Side-chain swaps in a nanobody against a Paenibacillus deaminase

The target is the cytidine and deoxycytidylate deaminase zinc-binding region from Paenibacillus: MMYIEEVLKLAVELADENEQSGRGGRYGAVLMMNGIIIATGTNDVTRNCDPTAHAEIQAIRTACHTLKITELKDCEMYASDEPCPMCMSAIRWSGINRIYYARPSEPGFQTEWNERAVFASLHPME

The starting nanobody, numbered sequentially along its chain, is: QVQLVESGGGSVQPGGSLRLSCVVSGYISSFKEIGWFRQVPGKGLEWVSGIVPKRGLTYYADSVKGRFTISQDNAKNTVYLQMNSLKPEDTAMYYCAASHTYSIDPDLYDYWGKGTQVTVSS

Modelled complex:
């Protein structure tokens, strides 16, 4: 299905809303399982006083709680930005099959293992 | 204050059809997701279907895929669930609910209707 761009737009919109509200950084993530959005995440590092509360981590935590599972093998993640090394490790540990992202990271912050990561450039949002 | 009002429930024979309506006292586009849940007495809530009003994306539980269709009418601030090929196991109280996030977890839905009963029996 060619819904990757639409779901990435949702992740970017979550990121923008998170920043505009003052809640946290401009980062959003959407986790899908079998074509259904099962969880989302935004940056809550400052709000939660939790340095690991990145959007990707939050989405993983919420999905696992909702489904009462510890493995996300049939899932795909959609992130506003390229996941940092911590988040890529969590994505791998959880078993997530694929990660799409709209915005590459700054130089020197690139992920070490990218077989599952796909950069998907979006059309300008306005 | 947001209110959701379901209607359209009733009794029908197996194979029949019903259309549920959920009227929202506000803009349905102000929510990230509006969903239908159902509950059989003594069981937990089961997510049935969801719609993302801003983008028109729709989702279905495997148990209803191909038989149920969720849709929206923004002018009437209404979400519909068209239920076709109804089975006895579809008998339940059906609730519409609205959320400011994307999820199938009922705990993440902040606004709930009172429910409408659907009964499928021969």
């Amino acid at each position: 299905m060619m819904y990757i761009e639409e779901v990435l737009k949702l992740a970017v919109e979550l990121a923008d809303e998170n920043e505009q509200s003052g809640r946290g950084g401009r980062y959003g993530a959407v986790l899908m399982m079998n074509g259904i959005i099962i969880a989302t995440g935004t940056n809550d590092v400052t709000r939660n006083c939790d340095p690991t509360a990145h959007a990707e981590i939050q989405a993983i935590r919420t999905a696992c709680h909702t489904l009462k599972i510890t493995e996300l093998k049939d899932c795909e993640m959609y992130a506003s930005d390229e996941p940092c090394p911590m988040c890529m490790s969590a994505i791998r540990w959880s078993g997530i099959n694929r990660i799409y992202y709209a915005r590459p990271s700054e130089p020197g912050f690139q992920t070490e293992w990218n077989e599952r990561a796909v950069f998907a450039s979006l059309h300008p949002m306005e | 204050q947001v209110q959701l009002v379901e209607s359209g429930g009733g009794s029908v024979q197996p194979g029949g059809s019903l259309r549920l309506s959920c009227v929202v006292s506000g803009y349905i586009s102000s929510f990230k997701e509006i969903g239908w849940f159902r509950q059989v007495p003594g069981k937990g809530l089961e997510w049935v279907s969801g719609i993302v009003p801003k983008r028109g994306l729709t989702y279905y539980a495997d148990s209803v895929k191909g038989r149920f269709t969720i849709s929206q009418d923004n002018a009437k601030n209404t979400v519909y669930l068209q239920m076709n090929s109804l089975k006895p196991e579809d008998t339940a109280m059906y609730y519409c609910a609205a959320s400011h996030t994307y999820s199938i977890d009922p705990d993440l839905y902040d606004y709930w209707g009172k429910g409408t009963q659907v009964t499928v029996s021969s």

Every structure and outcome here is a computational prediction, and none comes from an assay.

The first variant carries Tyr59→Ala in the nanobody's CDR2, where the tyrosine rests against the target's Ile36 and Ile37. The modelled interface improves, and this becomes the working design. Alanine keeps only the Ile36 contact. Elsewhere, the binder's Leu57 now meets the target's Glu6, while binder residues Thr101 and Asp105 lose their hydrogen bonds to the target's Thr40 and Thr66, respectively. The contacts alone do not explain the gain, though removing a bulky ring may let CDR2 settle more comfortably.

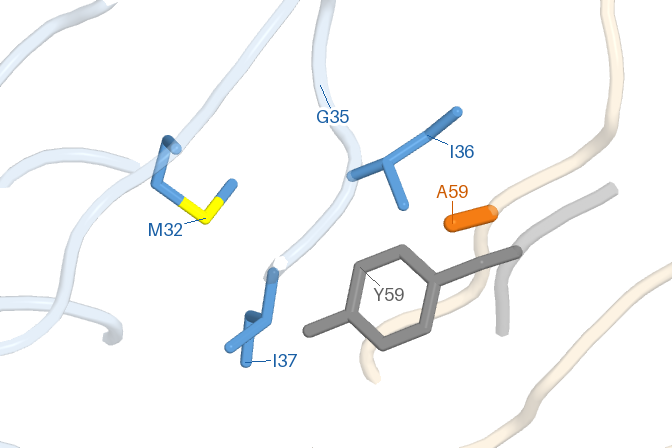
Tyr59→Ala beside the target's Ile36 and Ile37, with the old side chain in gray, the new one in orange and target residues in blue. Throughout, dashed lines are the polar contacts of just the one model drawn; the text goes by what most predictions agree on, which may be fewer bonds.

Also in CDR2, Arg55→His replaces an arginine that forms salt bridges with the target's Glu6 and Glu13 and lies along Lys9 and Leu10, close to the lysine's like charge. The variant underperforms in silico by a wide margin, and the model cannot place it on the target with confidence. Histidine is shorter and mostly uncharged, so one possibility is that the design, as it stands here, leans on arginine's reach to both glutamates.

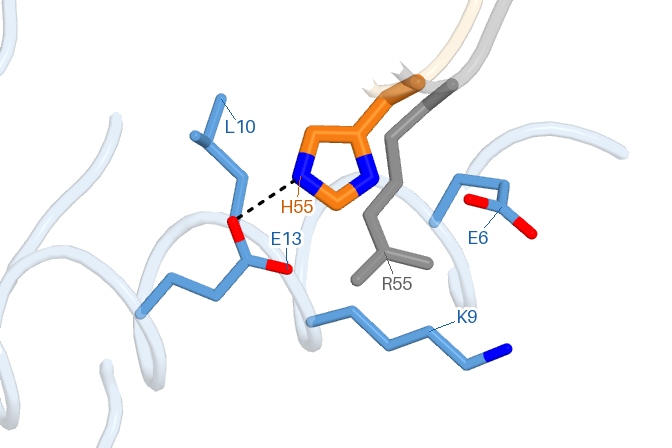
Arg55→His with the target's Glu6, Lys9, Leu10 and Glu13.

In CDR3, Tyr102→Leu changes a residue that spans the target's helical Leu10 and Leu14 and its strand residues Ile37 and Thr40. The swap is predicted to be strongly deleterious, and no reliable binding arrangement emerges. Leucine looks like a natural partner for this largely nonpolar patch, but hydrophobicity alone does not seem to be enough.

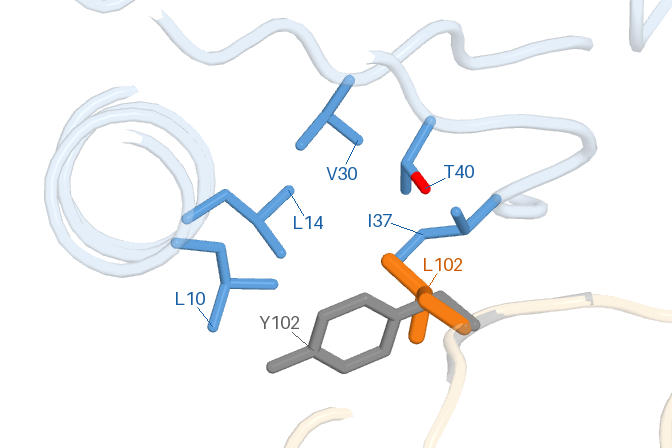
Tyr102→Leu overlaid on the earlier design's pose, near the target's Leu10, Leu14, Ile37 and Thr40.

Tyr102→Pro takes the same tyrosine away from the same patch. The modelled interface improves greatly, and proline joins Ala59 in the working design. It touches Ile37 and Thr40 but neither leucine. Around it, the binder's Lys32 gains a salt bridge to the target's Glu13, Leu57 reaches the target's Tyr3 and Val7, and Arg55 leaves the target's Leu10. Proline's ring restricts the backbone in a way leucine cannot, so it may hold CDR3 in a shape that suits the strand while allowing the other loops to reseat on the helix.

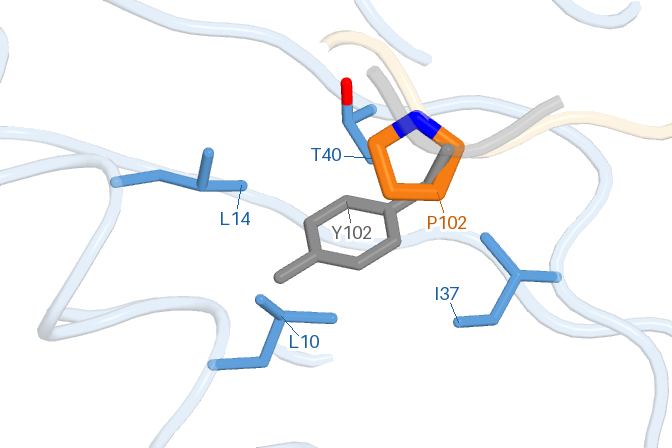
Tyr102→Pro with the target's Leu10, Leu14, Ile37 and Thr40.

The next variant makes the swap Lys32→Arg in CDR1. The lysine lies against the target's Glu13 and pairs its charge with both Glu13 and Glu17. Arginine underperforms in silico, so lysine stays. The new side chain keeps the Glu17 salt bridge and touches Leu14, but gives up Glu13. The charge is unchanged, which suggests that geometry matters: lysine's compact tip may fit between the two glutamates better than arginine's broad, flat one.

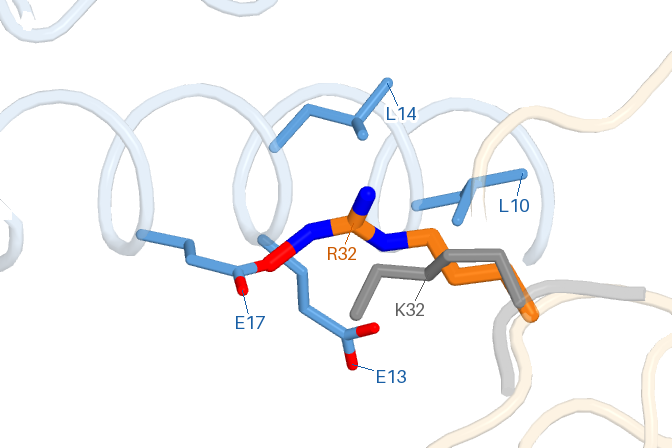
Lys32→Arg with the target's Leu10, Glu13, Leu14 and Glu17.

Ser103→Pro alters the CDR3 serine that hydrogen-bonds to the backbone of the target's Ile38. The modelled interface deteriorates sharply, leaving the nanobody's position uncertain. Proline has neither a hydroxyl nor a backbone NH to donate a hydrogen bond, so it probably cannot take over the link to the strand.

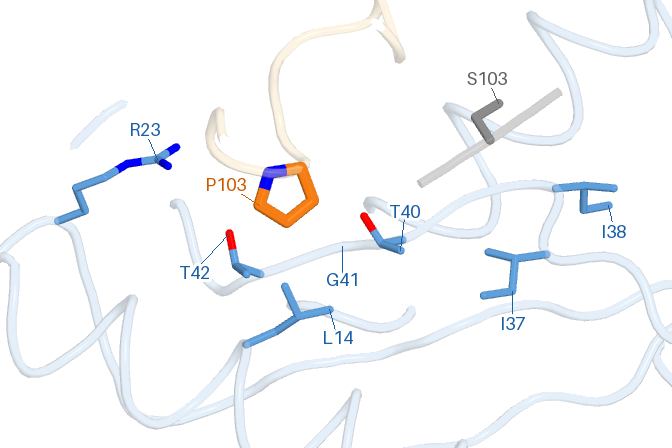
Ser103→Pro superimposed on the earlier design's pose, near the target's Ile37, Ile38 and Thr40.

Arg55→His now returns in a design that contains Pro102. Here the arginine lies against the target's Glu6 and Lys9, with a salt bridge to Glu6 only and its charge still near the lysine's. This time the swap is predicted to be neutral, and arginine is retained. Histidine hydrogen-bonds to Glu6 and Glu13 and also contacts Lys9 and Leu10, which plausibly makes up for the lost salt bridge. With Lys32 now holding Glu13, the design may depend less on this arginine. The same swap can fare very differently once another loop has changed.

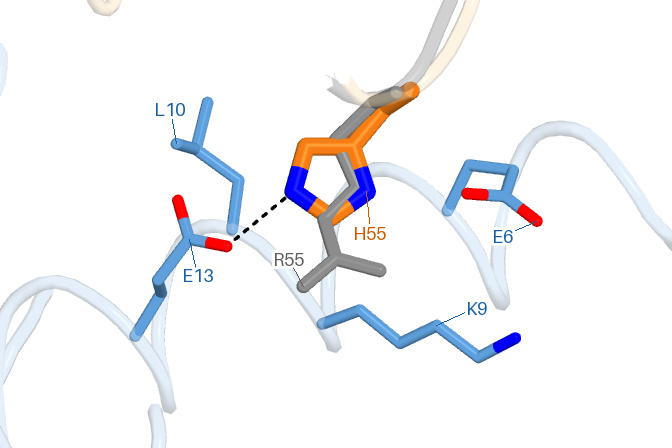
Arg55→His in the Pro102 design, with the target's Glu6, Lys9, Leu10 and Glu13.

Asp105→Asn removes the charge from a CDR3 residue that, in the current working design, once again touches and hydrogen-bonds to the target's Thr66. The variant falls far behind in silico and yields no dependable model of the complex. Asparagine is nearly the same size and can also form hydrogen bonds, so this one contact does not fully explain the result. The carboxylate may be a better acceptor for the threonine's hydroxyl, or it may help shape the loop.

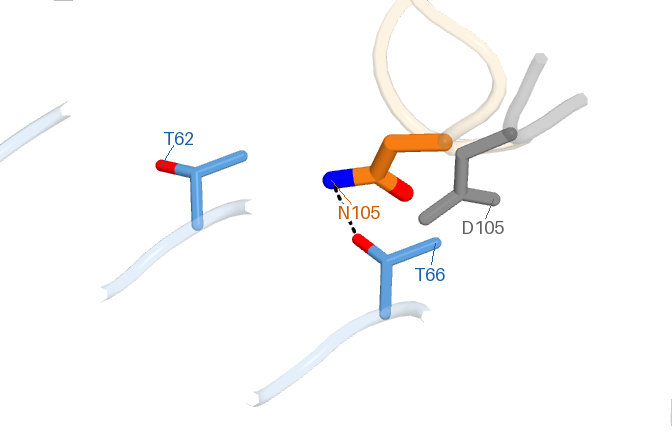
Asp105→Asn with the target's Thr62 and Thr66.

With Ser103→Val, a small branched side chain replaces the serine bonded to the target's Ile38 backbone. The swap is predicted to be highly deleterious, and the model settles on no convincing placement. Valine keeps the backbone NH that proline lacks, so the hydroxyl or the small size of serine is the likelier requirement.

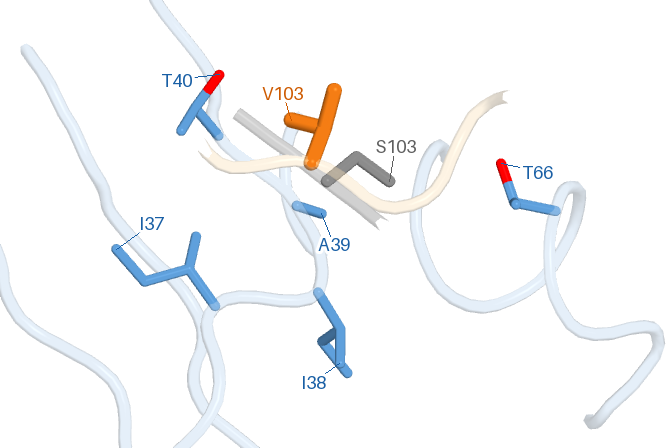
Ser103→Val with the target's Ile37, Ile38, Ala39 and Thr40.

Arg55→Gly removes the side chain that pairs with the target's Glu6 and runs alongside Lys9. The modelled interface deteriorates severely. Glycine makes only a glancing contact with Glu6. Any relief from the like charge of Lys9 is apparently outweighed by leaving this stretch of helix uncovered, and perhaps by a looser CDR2.

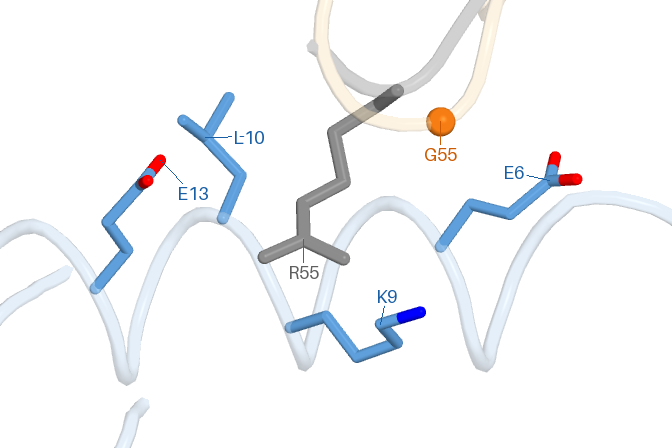
Arg55→Gly with the target's Glu6, Lys9, Leu10 and Glu13.

Asp105→Tyr puts an aromatic ring in place of the aspartate that touches and hydrogen-bonds to the target's Thr66. This variant underperforms heavily in silico. Tyrosine still leans on Thr66, but the hydrogen bond is gone. Together with the asparagine result, this suggests that the position needs the short, charged carboxylate itself.

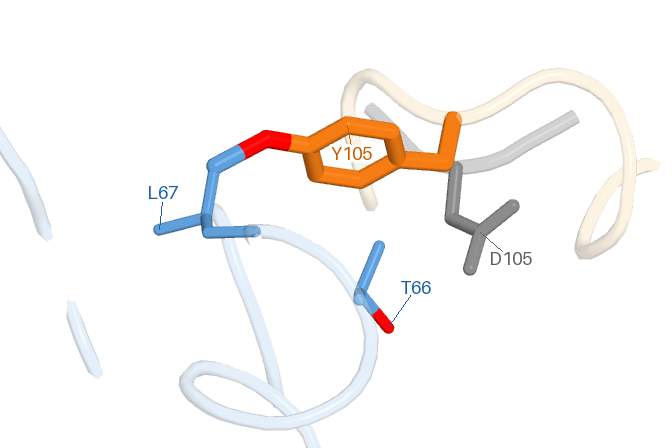
Asp105→Tyr with the target's Thr66 and Leu67.

In CDR2, Leu57→Ile rearranges a side chain that sits against the target's Tyr3, Glu6 and Val7. The swap is predicted to be beneficial and enters the working design. Isoleucine touches the same residues, and the neighboring binder residue Thr58 gains a hydrogen bond to Tyr3. Because isoleucine branches closer to the backbone, it may steady this segment and line Thr58 up with the tyrosine while preserving the nonpolar contact.

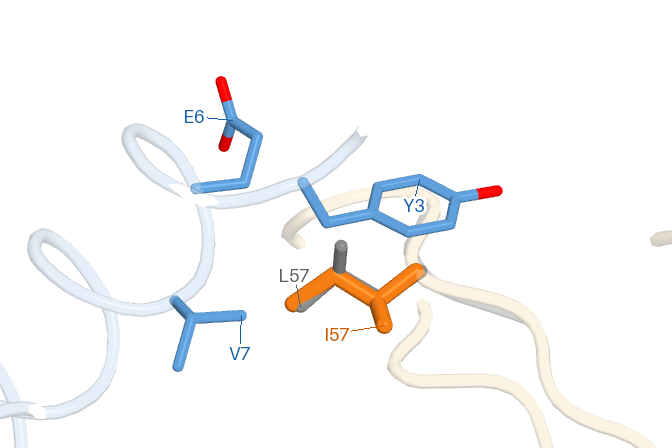
Leu57→Ile with the target's Tyr3, Glu6 and Val7.

Arg55→Phe trades the arginine, still salt-bridged to the target's Glu6 and close to Lys9, for a nonpolar ring. The modelled interface is about as good as before, and the working design keeps arginine. Phenylalanine spreads across Glu6, Lys9, Leu10 and Glu13 with no salt bridge. Set beside histidine and glycine, it suggests that once Pro102 is present, covering the helix matters more here than carrying a charge.

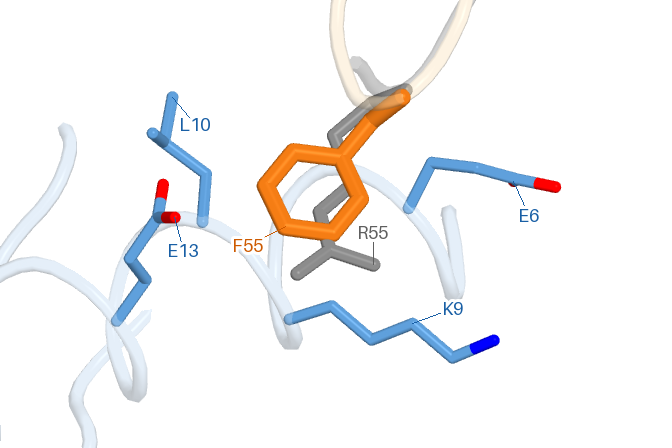
Arg55→Phe with the target's Glu6, Lys9, Leu10 and Glu13.

Ser103→Met offers a long, flexible side chain where serine hydrogen-bonds to the target's Ile38 backbone. In silico it underperforms badly, with no trustworthy docked position. Methionine is unbranched, so valine's branching is unlikely to be the whole problem. Both add bulk, and both lack the hydroxyl.

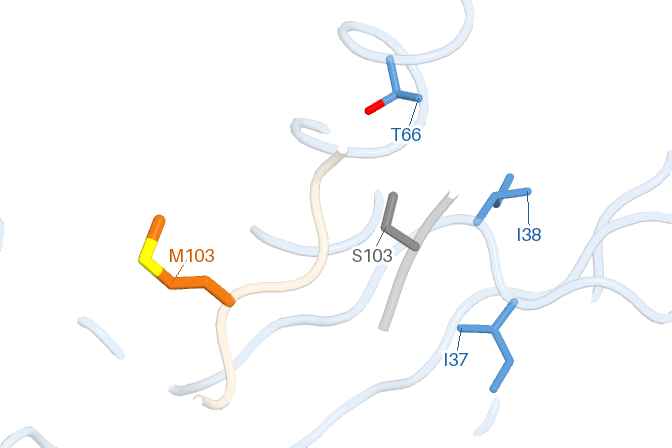
Ser103→Met laid over the earlier design's pose, with the target's Ile37, Ile38 and Thr66.

Pro102→Gly removes the ring that rests on the target's Ile37 and Thr40. The prediction is strongly deleterious, and how the two proteins would meet becomes unclear. Glycine gives up both the nonpolar contact and the backbone restraint. Proline's advantage over tyrosine and leucine therefore probably comes from a compact, rigid shape, and not simply from being smaller.

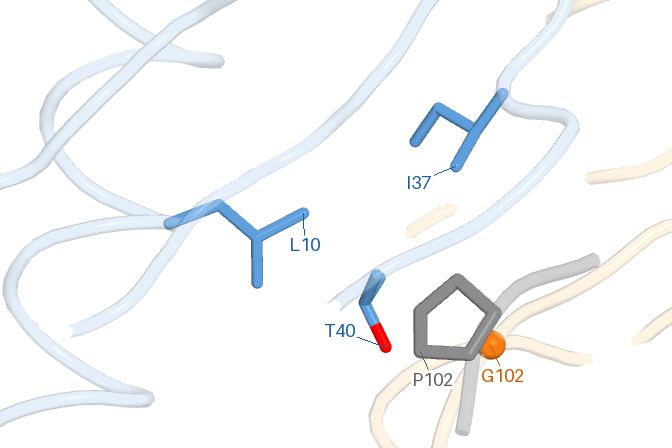
Pro102→Gly overlaid on the earlier design's pose, with the target's Leu10, Ile37 and Thr40.

Ser103→Arg brings a long, charged hydrogen-bond donor to the serine's place beside the target's Ile38 backbone. The modelled interface deteriorates drastically, and the complex cannot be predicted with confidence. Being able to donate a hydrogen bond seems insufficient. Taken together, the swaps here point to a need for a small donor that sits close to the strand.

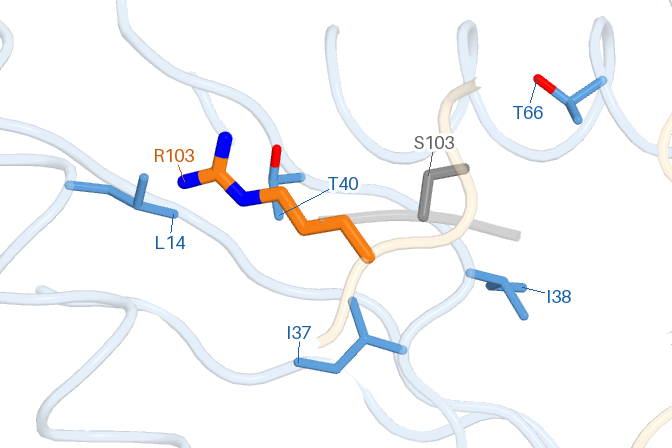
Ser103→Arg with the target's Leu14, Ile37, Ile38, Thr40 and Thr66.

The best design overall carries Tyr59→Ala, Tyr102→Pro and Leu57→Ile. It far outperforms the starting nanobody in silico, and its interface is predicted with confidence. Its sequence is: QVQLVESGGGSVQPGGSLRLSCVVSGYISSFKEIGWFRQVPGKGLEWVSGIVPKRGITAYADSVKGRFTISQDNAKNTVYLQMNSLKPEDTAMYYCAASHTPSIDPDLYDYWGKGTQVTVSS

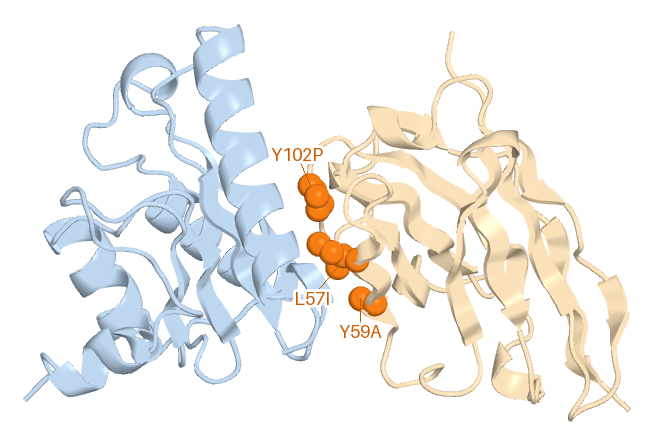
The final complex, with the target in pale blue, the binder in pale orange and the side chains that differ from the start as orange spheres.

Along the target's strand from Ile36 to Thr40, the predictions favor a close fit by compact binder residues: Ala59 on Ile36, rigid Pro102 on Ile37 and Thr40, and Ser103 hydrogen-bonded to the Ile38 backbone. At the target's Thr66, they favor the carboxylate of Asp105. The binder's Trp47 also touches Ile36, and its Ile104 touches Thr66, though neither was varied.

Along the target's first helix, the predictions favor lysine at binder position 32 to pair with Glu13 and Glu17, with the untested Lys54 also bridging to Glu13. Position 55 needs a sizable side chain over Glu6 and Lys9, and arginine, histidine and phenylalanine all serve in designs with Pro102. Isoleucine at 57 suits the target's Tyr3, Glu6 and Val7, with Thr58 bonding to Tyr3.

The predictions argue against glycine at binder positions 55 or 102, leucine at 102, and proline or bulkier side chains at 103. They also disfavor asparagine or tyrosine at 105 and arginine at 32, so even a swap that preserves size or charge needs checking on this surface.